# Fitting a nanobody to the strands of Cas2

How can a binder cover greasy side chains without burying their charged neighbours unpartnered? This site on the CRISPR-associated endoribonuclease Cas2 poses that problem: its β-strands mix valine, isoleucine and aromatic rings with serine, glutamate and arginine, and the adjoining loops are largely polar.

Target sequence: MFVSVVLDLGNEDSLKAVTGLLFRYGFRQMQKGVFESTSIDDKRLSRLKIDLDRATDFYDSIRYYQYPVEGTVAITSLSEKRWRRVIIREPEQD

Starting nanobody: QVQLQESGGGLVQAGGSLRLSCAASRSISSFNFMNWYRQPPGMQRELVATILNTGSIYYADSVKGRFTISRDRARNTVYLQMNSLKPEDTGVYYCNAIRVNWSELVGYRYWGQGTQVTVSS

Predicted starting complex, target first:
Amino acid sequence: MFVSVVLDLGNEDSLKAVTGLLFRYGFRQMQKGVFESTSIDDKRLSRLKIDLDRATDFYDSIRYYQYPVEGTVAITSLSEKRWRRVIIREPEQD
Amino acid sequence: QVQLQESGGGLVQAGGSLRLSCAASRSISSFNFMNWYRQPPGMQRELVATILNTGSIYYADSVKGRFTISRDRARNTVYLQMNSLKPEDTGVYYCNAIRVNWSELVGYRYWGQGTQVTVSS
């Protein structure tokens, strides 16, 4: 599964903790604040979400894009310690 | 209102190249991601390539290594460079953009009108 992660972290402790988590879960850094994985599965991503929640505070923001095989995109956002998720399904064929 | 306009389609022989453009009527930075789709004759529309707002890129397996998606934020334009074209690449190519409304937890899709690509053998 392809996952792209964008970070907007408020302090160095959060940056160090979150970066370490992403590397431990097999992500590569593509640029400052942007990480990618091509191989993470749903079970590991769910565990990562729990770890990210523990490692962040009210001023940290994280967003990740899940690009599944069936053309559906899921976008998950952490902001002000609230998780929100939007699923963009493939458009119907008429 | 968001308008997307594709251009650059045409007739080309197998092995040839085309570059498609998708011009947006507003900043492409306002979209969460943008896509190229294609609809082959008599078939369902299929995803070809995606560029996320992060700059991350995804390709369908059938075009990987032959097609390149890119963007020019200053011109509000997304491109699809298509190399080593095959007759199977024939179809109408559509630009598509997604913007998430986080208050409603919904994504809005915006479509261009399409541009015809025909690859002769």

Residues are numbered sequentially along each chain, not by an antibody scheme. All structures and outcomes here are computed predictions, with no experimental check. Each trial makes replacements in the binder and compares the result with the reference, the best design so far, which is initially the starting nanobody.

## Trial 1

Problem: Is I98V/W102F, in CDR3, likely to harm binding?

Solution: Yes, it is predicted to be harmful. In the reference, binder Ile98 rests against target Ile88, while Trp102 spreads across target Arg63, Ile75, Ser77, Arg84 and Val86. Both replacements shrink a hydrophobic side chain, which may loosen the fit in this background, but the variant has no reliable pose to inspect. The reference stays.

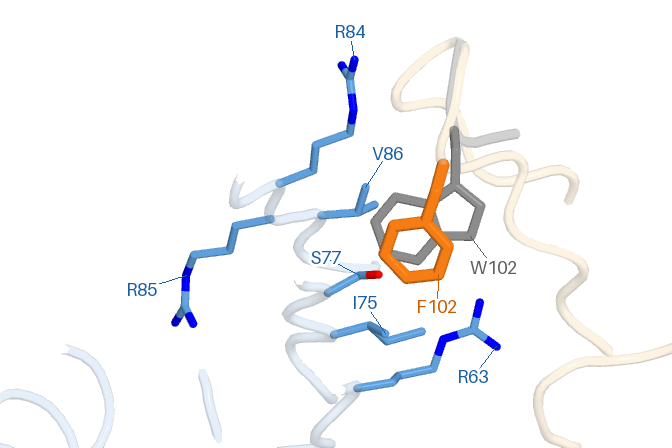
W102F beside target Arg63, Ile75, Arg84 and Val86, with the old side chain gray, the new one orange and target residues blue. Each close-up shows one of several predicted models, with close polar atoms joined by dashes; only those that persist from model to model count as bonds in the text.

## Trial 2

Problem: What is the verdict on N32L/T50K, in CDR1 and CDR2?

Solution: Strongly detrimental, by prediction. Binder Asn32 only grazes target Arg63, Tyr65 and Ile75, whereas Thr50 lies against target Tyr67 and hydrogen-bonds to it. A long, charged lysine may suit that spot poorly, though the variant's placement is too uncertain to blame either replacement. Neither is kept.

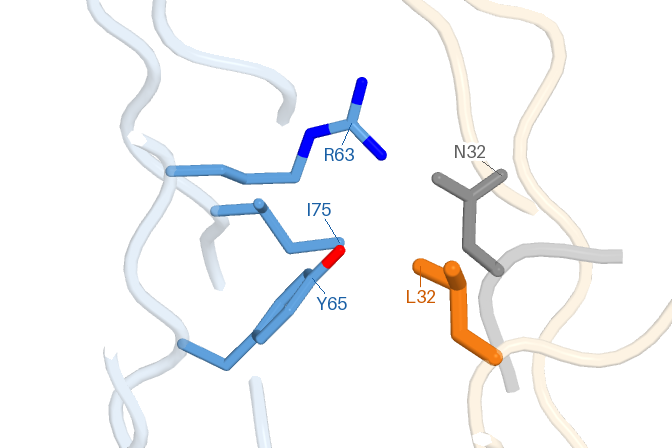
N32L with target Arg63, Tyr65 and Ile75.

## Trial 3

Problem: With W102L/L105D in CDR3, would the complex be more or less stable?

Solution: Less stable, the model predicts. Binder Trp102 and Leu105 both cover target Arg84 and Val86. Aspartate might pair with the arginine, but the variant finds no convincing pose. Giving up a broad ring and putting charge beside a valine are both plausible costs. The reference is unchanged.

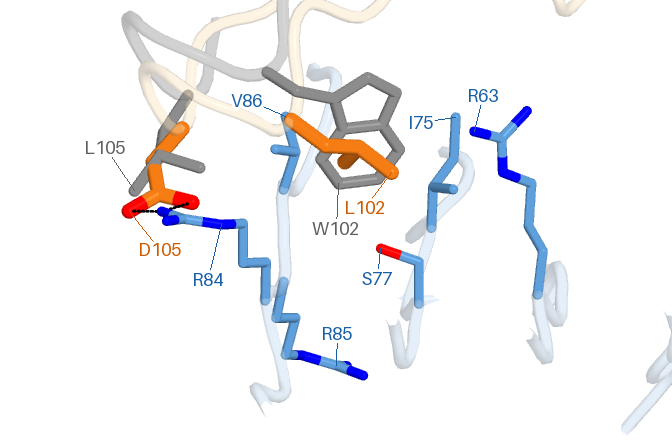
W102L/L105D near target Ile75, Arg84 and Val86.

## Trial 4

Problem: Does I98H/L105I, in CDR3, compromise recognition of the target?

Solution: Yes, predicted recognition suffers badly. Binder Ile98 meets target Ile88, and Leu105 meets target Arg84 and Val86. Histidine brings polarity to a greasy contact, and isoleucine branches closer to the backbone than leucine. Either could matter, and no trustworthy pose emerges to distinguish them. Both are dropped.

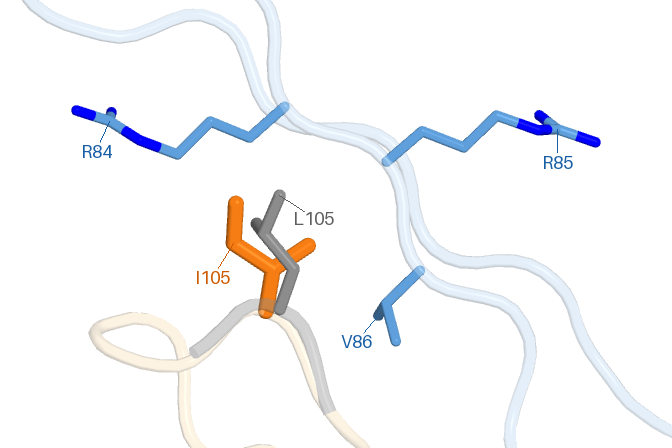
L105I with target Arg84, Arg85 and Val86.

## Trial 5

Problem: Consider T54N/S56R, in CDR2. Does it raise, lower or preserve binding?

Solution: It lowers predicted binding. Binder Thr54 touches target Val6, and Ser56 hydrogen-bonds to target Ser4 and Glu36. Arginine complements glutamate in charge but may be too bulky here, while asparagine lacks threonine's methyl group. The variant cannot be placed with confidence, and the reference stands.

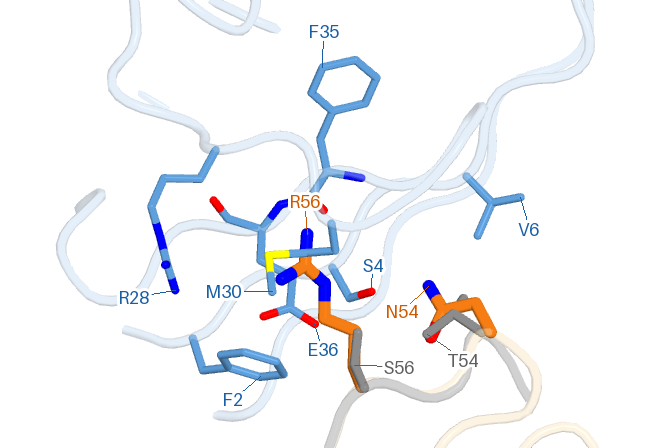
T54N/S56R laid onto the reference pose, near target Ser4, Val6 and Glu36.

## Trial 6

Problem: Does T54S/R109L, in CDR2 and CDR3, push affinity up or down?

Solution: Far down, as computed. Binder Arg109 hydrogen-bonds to the backbone of target Arg89 and leans on target Pro91. A leucine side chain cannot make that bond, and serine at binder position 54 offers less surface to target Val6. These are possible causes only, since the pose is unresolved. Neither replacement is retained.

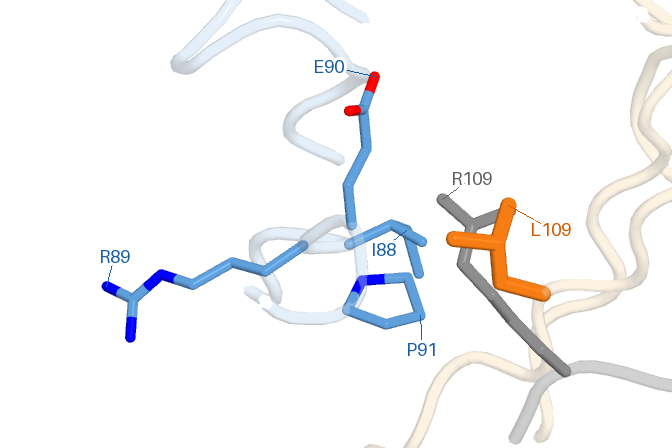
R109L beside target Ile88, Arg89, Glu90 and Pro91.

## Trial 7

Problem: Is V100L/R109V, in CDR3, likely to harm binding?

Solution: Yes, the prediction is unfavorable. Binder Val100 sits against target Val86, where leucine would need more room. Valine at binder position 109 cannot donate arginine's hydrogen bond to the backbone of target Arg89. No dependable pose shows which matters more, and the reference remains.

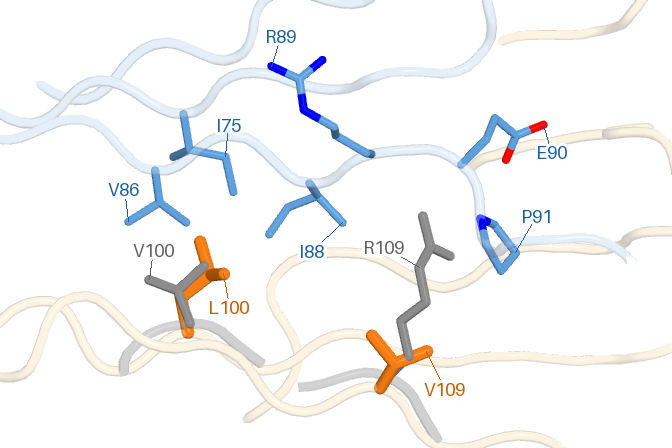
V100L/R109V laid onto the reference pose, near target Val86, Ile88, Arg89 and Pro91.

## Trial 8

Problem: What is the verdict on S56G/Y58G, in CDR2?

Solution: Detrimental, according to the model. Binder Ser56 loses the hydroxyl that bonds to target Ser4 and Glu36, while Tyr58 has no persistent target contact to lose. Two nearby glycines may leave CDR2 too flexible, and the variant settles into no clear pose. The pair is set aside.

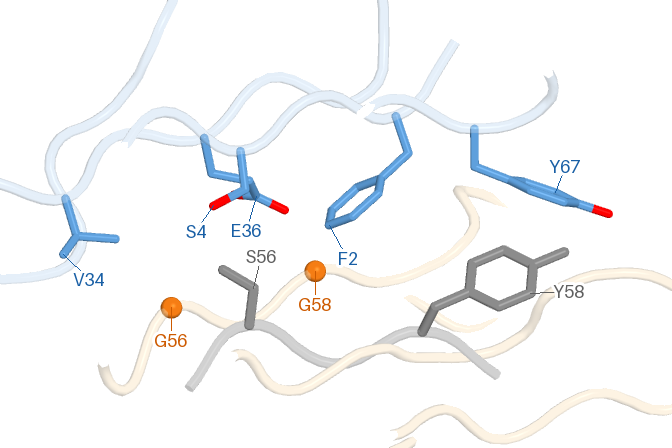
S56G/Y58G with target Phe2, Ser4, Glu36 and Tyr67.

## Trial 9

Problem: With Y58I/W102F, in CDR2 and CDR3, would the complex be more or less stable?

Solution: Much more stable, by prediction. Where binder Tyr58 made no lasting contact, Ile58 nestles against target Phe2 and Tyr67. Binder Phe102 covers the same target residues as tryptophan did. Elsewhere, binder Asn32 gains contact with target Tyr65, binder Tyr37 reaches target Pro91, and binder Arg45 hydrogen-bonds to the backbone of target Glu92.

The new hydrophobic contact at position 58 is an appealing explanation, especially as W102F was part of a losing pair in trial 1, but neither replacement is tested alone. Both enter the new reference.

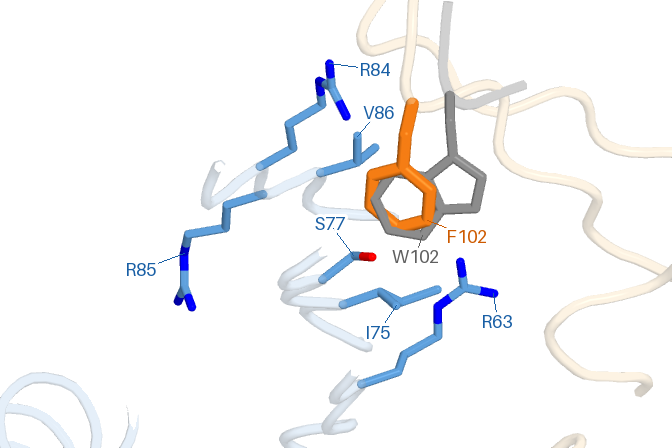
W102F among target Arg63, Ile75, Ser77, Arg84 and Val86.

## Trial 10

Problem: Does F102H/L105D, in CDR3, compromise recognition of the target?

Solution: Yes, severely in the prediction. Binder His102 gains a hydrogen bond to target Ser77 and still touches Arg84, but gives up phenylalanine's contacts with target Arg63, Ile75 and Val86. Binder Asp105 only brushes target Arg84 and Val86. Although binder Val100 now reaches target Ile75, the gains apparently cannot repay the lost nonpolar cover. The reference is kept.

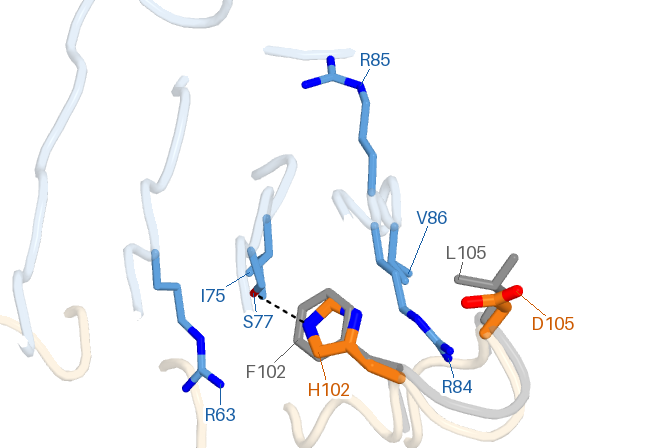
F102H/L105D near target Ile75, Ser77, Arg84 and Val86.

## Trial 11

Problem: Consider L52M/T54N, in CDR2. Does it raise, lower or preserve binding?

Solution: It lowers modelled binding sharply. In the current reference, binder Leu52 and Thr54 both lie against target Tyr65, and Thr54 also touches target Val6 and hydrogen-bonds to Ser4. Flexible methionine and more polar asparagine may fit this surface less snugly, though no credible pose confirms it. Neither goes forward.

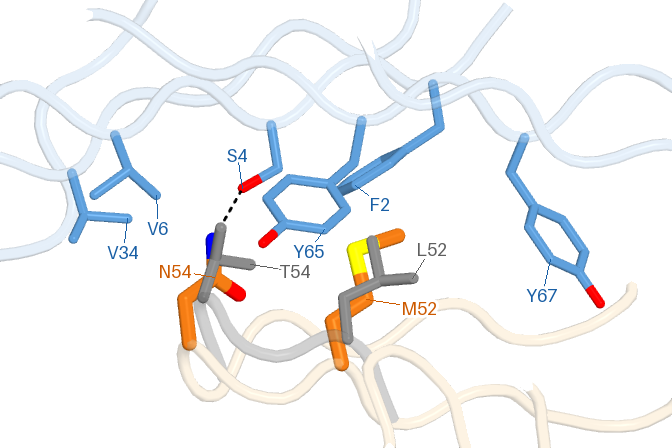
L52M/T54N with target Ser4, Val6 and Tyr65.

## Trial 12

Problem: Does T54W/L105E, in CDR2 and CDR3, push affinity up or down?

Solution: Predicted affinity falls steeply. Binder Trp54 trades threonine's contacts with target Ser4, Val6 and Tyr65 for a hydrogen bond from its own backbone to target Gln31. Binder Glu105 merely skims target Arg84, Arg85 and Val86. Binder Asn32 also loses target Tyr65 and Ile75, and binder Thr50 no longer rests on target Tyr67. The large ring may disturb its neighbours while the acid covers valine poorly. The reference holds.

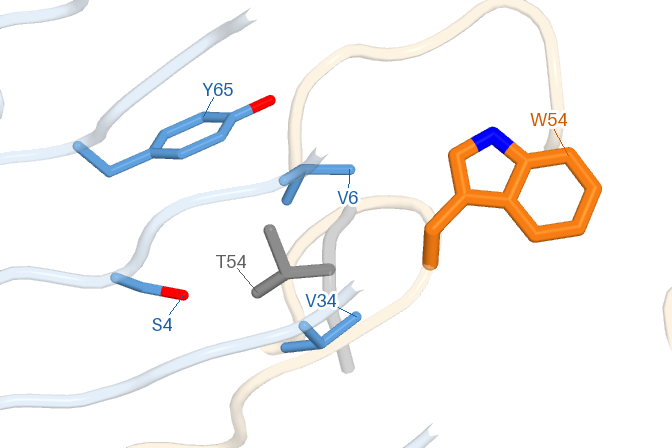
T54W beside target Ser4, Val6, Val34 and Tyr65.

## Trial 13

Problem: Is S56G/I98V, in CDR2 and CDR3, likely to harm binding?

Solution: No, it is predicted to help. Binder Gly56 gives up serine's hydrogen bonds to target Ser4 and Glu36 and is left only grazing target Phe2 and Glu36. Binder Val98 keeps the contact with target Ile88, and binder Asn32 gains a hydrogen bond to target Tyr65.

Smaller side chains may let the loops settle, but the contacts do not fully explain the gain. Each replacement appeared in a losing pair earlier, so context seems to matter. Both join the reference.

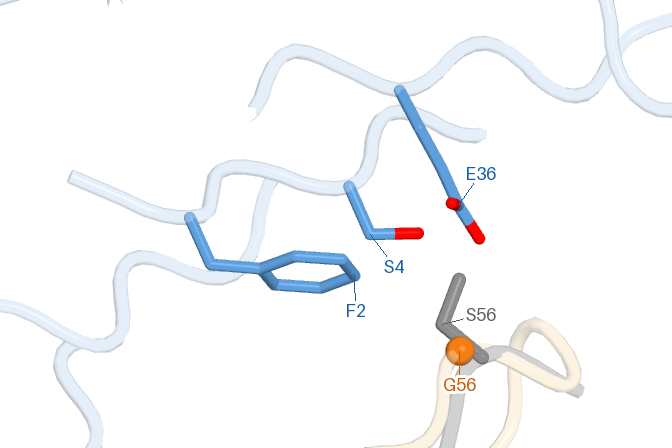
S56G with target Phe2, Ser4 and Glu36.

## Trial 14

Problem: What is the verdict on T54V/R109Y, in CDR2 and CDR3?

Solution: Highly detrimental, as modelled. Valine resembles binder Thr54 in shape but lacks the hydroxyl for bonding to target Ser4. Tyrosine may be unable to reproduce the bond from binder Arg109 to the backbone of target Arg89. With the pose in doubt, these remain inferences. The reference stays.

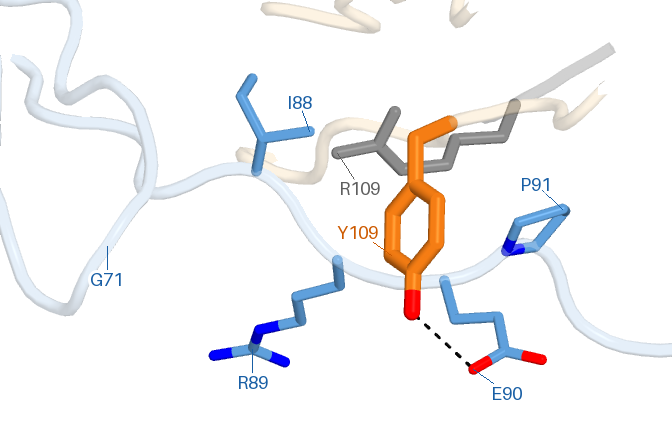
R109Y near target Ile88, Arg89, Glu90 and Pro91.

## Trial 15

Problem: With N53V/G56R in CDR2, would the complex be more or less stable?

Solution: Far less stable in the prediction, despite attractive new contacts. Binder Val53 presses on target Tyr65, which asparagine hardly reached. Binder Arg56 lies against target Phe2 and forms a salt bridge with target Glu36. However, binder Leu52 loses its contact with Tyr65. Crowding, or the cost of stripping water from charged groups, may outweigh the additions. Both are discarded.

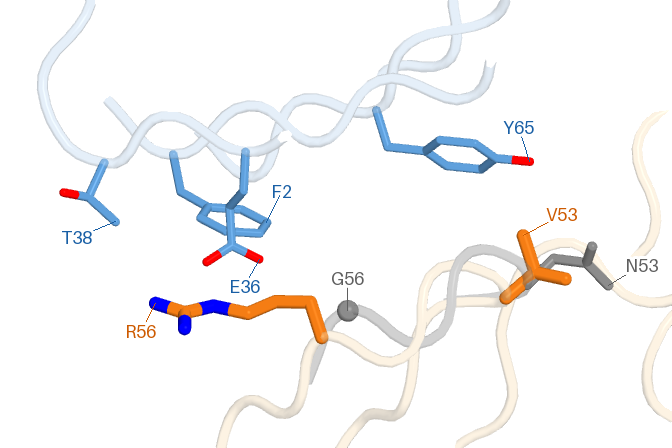
N53V/G56R with target Phe2, Glu36 and Tyr65.

## Trial 16

Problem: Does I58W/R109F, in CDR2 and CDR3, compromise recognition of the target?

Solution: Yes, predicted recognition is much worse, and the pose shifts. Binder Trp58 meets target Pro68 instead of Phe2 and Tyr67. Binder Phe109 lies along target Thr72, Arg89 and Glu90 without arginine's hydrogen bond. Binder Asn32 loses target Tyr65 and Ile75.

New contacts form, including a hydrogen bond from binder Trp111 to target Glu90, but the bulky rings seem to be accommodated at the expense of the earlier fit. The reference is unchanged.

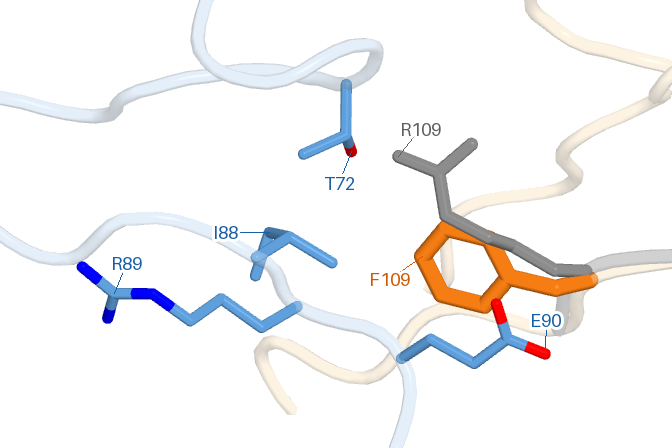
R109F with the reference laid onto the new pose, near target Thr72, Ile88, Arg89 and Glu90.

## Trial 17

Problem: Consider N53D/V106Y, in CDR2 and CDR3. Does it raise, lower or preserve binding?

Solution: It greatly lowers predicted binding. Binder Asn53 has only a glancing contact with target Tyr65, as does binder Val106 with target Val86. Such light contacts do not explain the loss, and the variant has no well-defined pose. Added charge or bulk might disturb the loops. Neither replacement is kept.

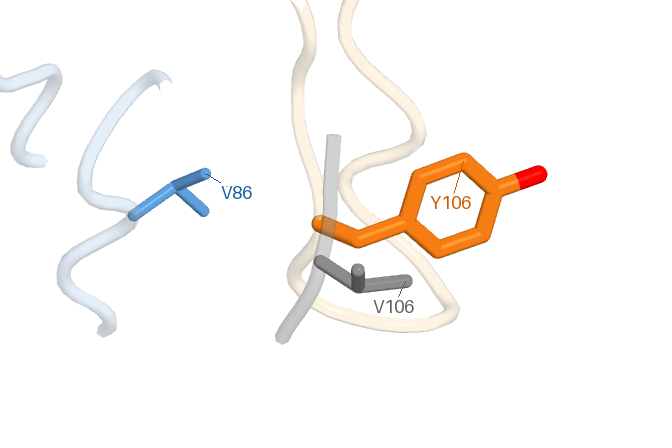
V106Y beside target Val86.

## What this target wants

The best design comes from trial 13 and carries S56G/Y58I/I98V/W102F. It is predicted to bind far better than the starting nanobody, and its interface is modelled with confidence.

Final nanobody: QVQLQESGGGLVQAGGSLRLSCAASRSISSFNFMNWYRQPPGMQRELVATILNTGGIIYADSVKGRFTISRDRARNTVYLQMNSLKPEDTGVYYCNAVRVNFSELVGYRYWGQGTQVTVSS

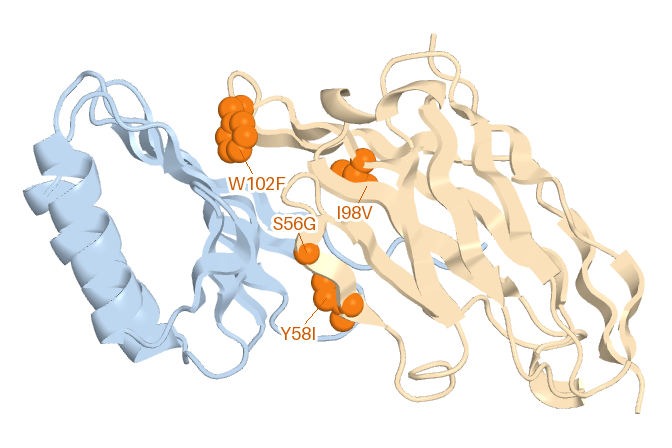
The whole final complex, with the target pale blue, the binder pale orange and side chains that differ from the start as orange spheres.

Over the strands, the predictions favor nonpolar cover. Binder Phe33, Val98 and Val100 gather around target Ile88. An aromatic, nonpolar ring at binder position 102 spans target Arg63, Ile75, Ser77, Arg84 and Val86, supported by Leu105.

In CDR2, they favor compact side chains: Leu52 against target Phe2 and Tyr65, Ile58 against target Phe2 and Tyr67, and glycine at 56 in the final background. Binder Thr54 offers both a hydroxyl for target Ser4 and nonpolar surface for target Val6 and Tyr65. Nearby, binder Asn32 of CDR1 hydrogen-bonds to Tyr65.

Along the target's tail, they favor keeping polar partners. Binder Arg109 and Arg45 bond to the backbone of target Arg89 and Glu92, respectively. Binder Tyr37 bonds to target Glu90, and Trp111 rests on target Pro91.

Because replacements come in pairs, the cautions are provisional. The predictions argue against acids at binder position 105, arginine at 56, tryptophan at 54 or 58, and any of the tested substitutes for Thr54 or Arg109. They favor preserving the overall fit over adding a single hydrogen bond or salt bridge.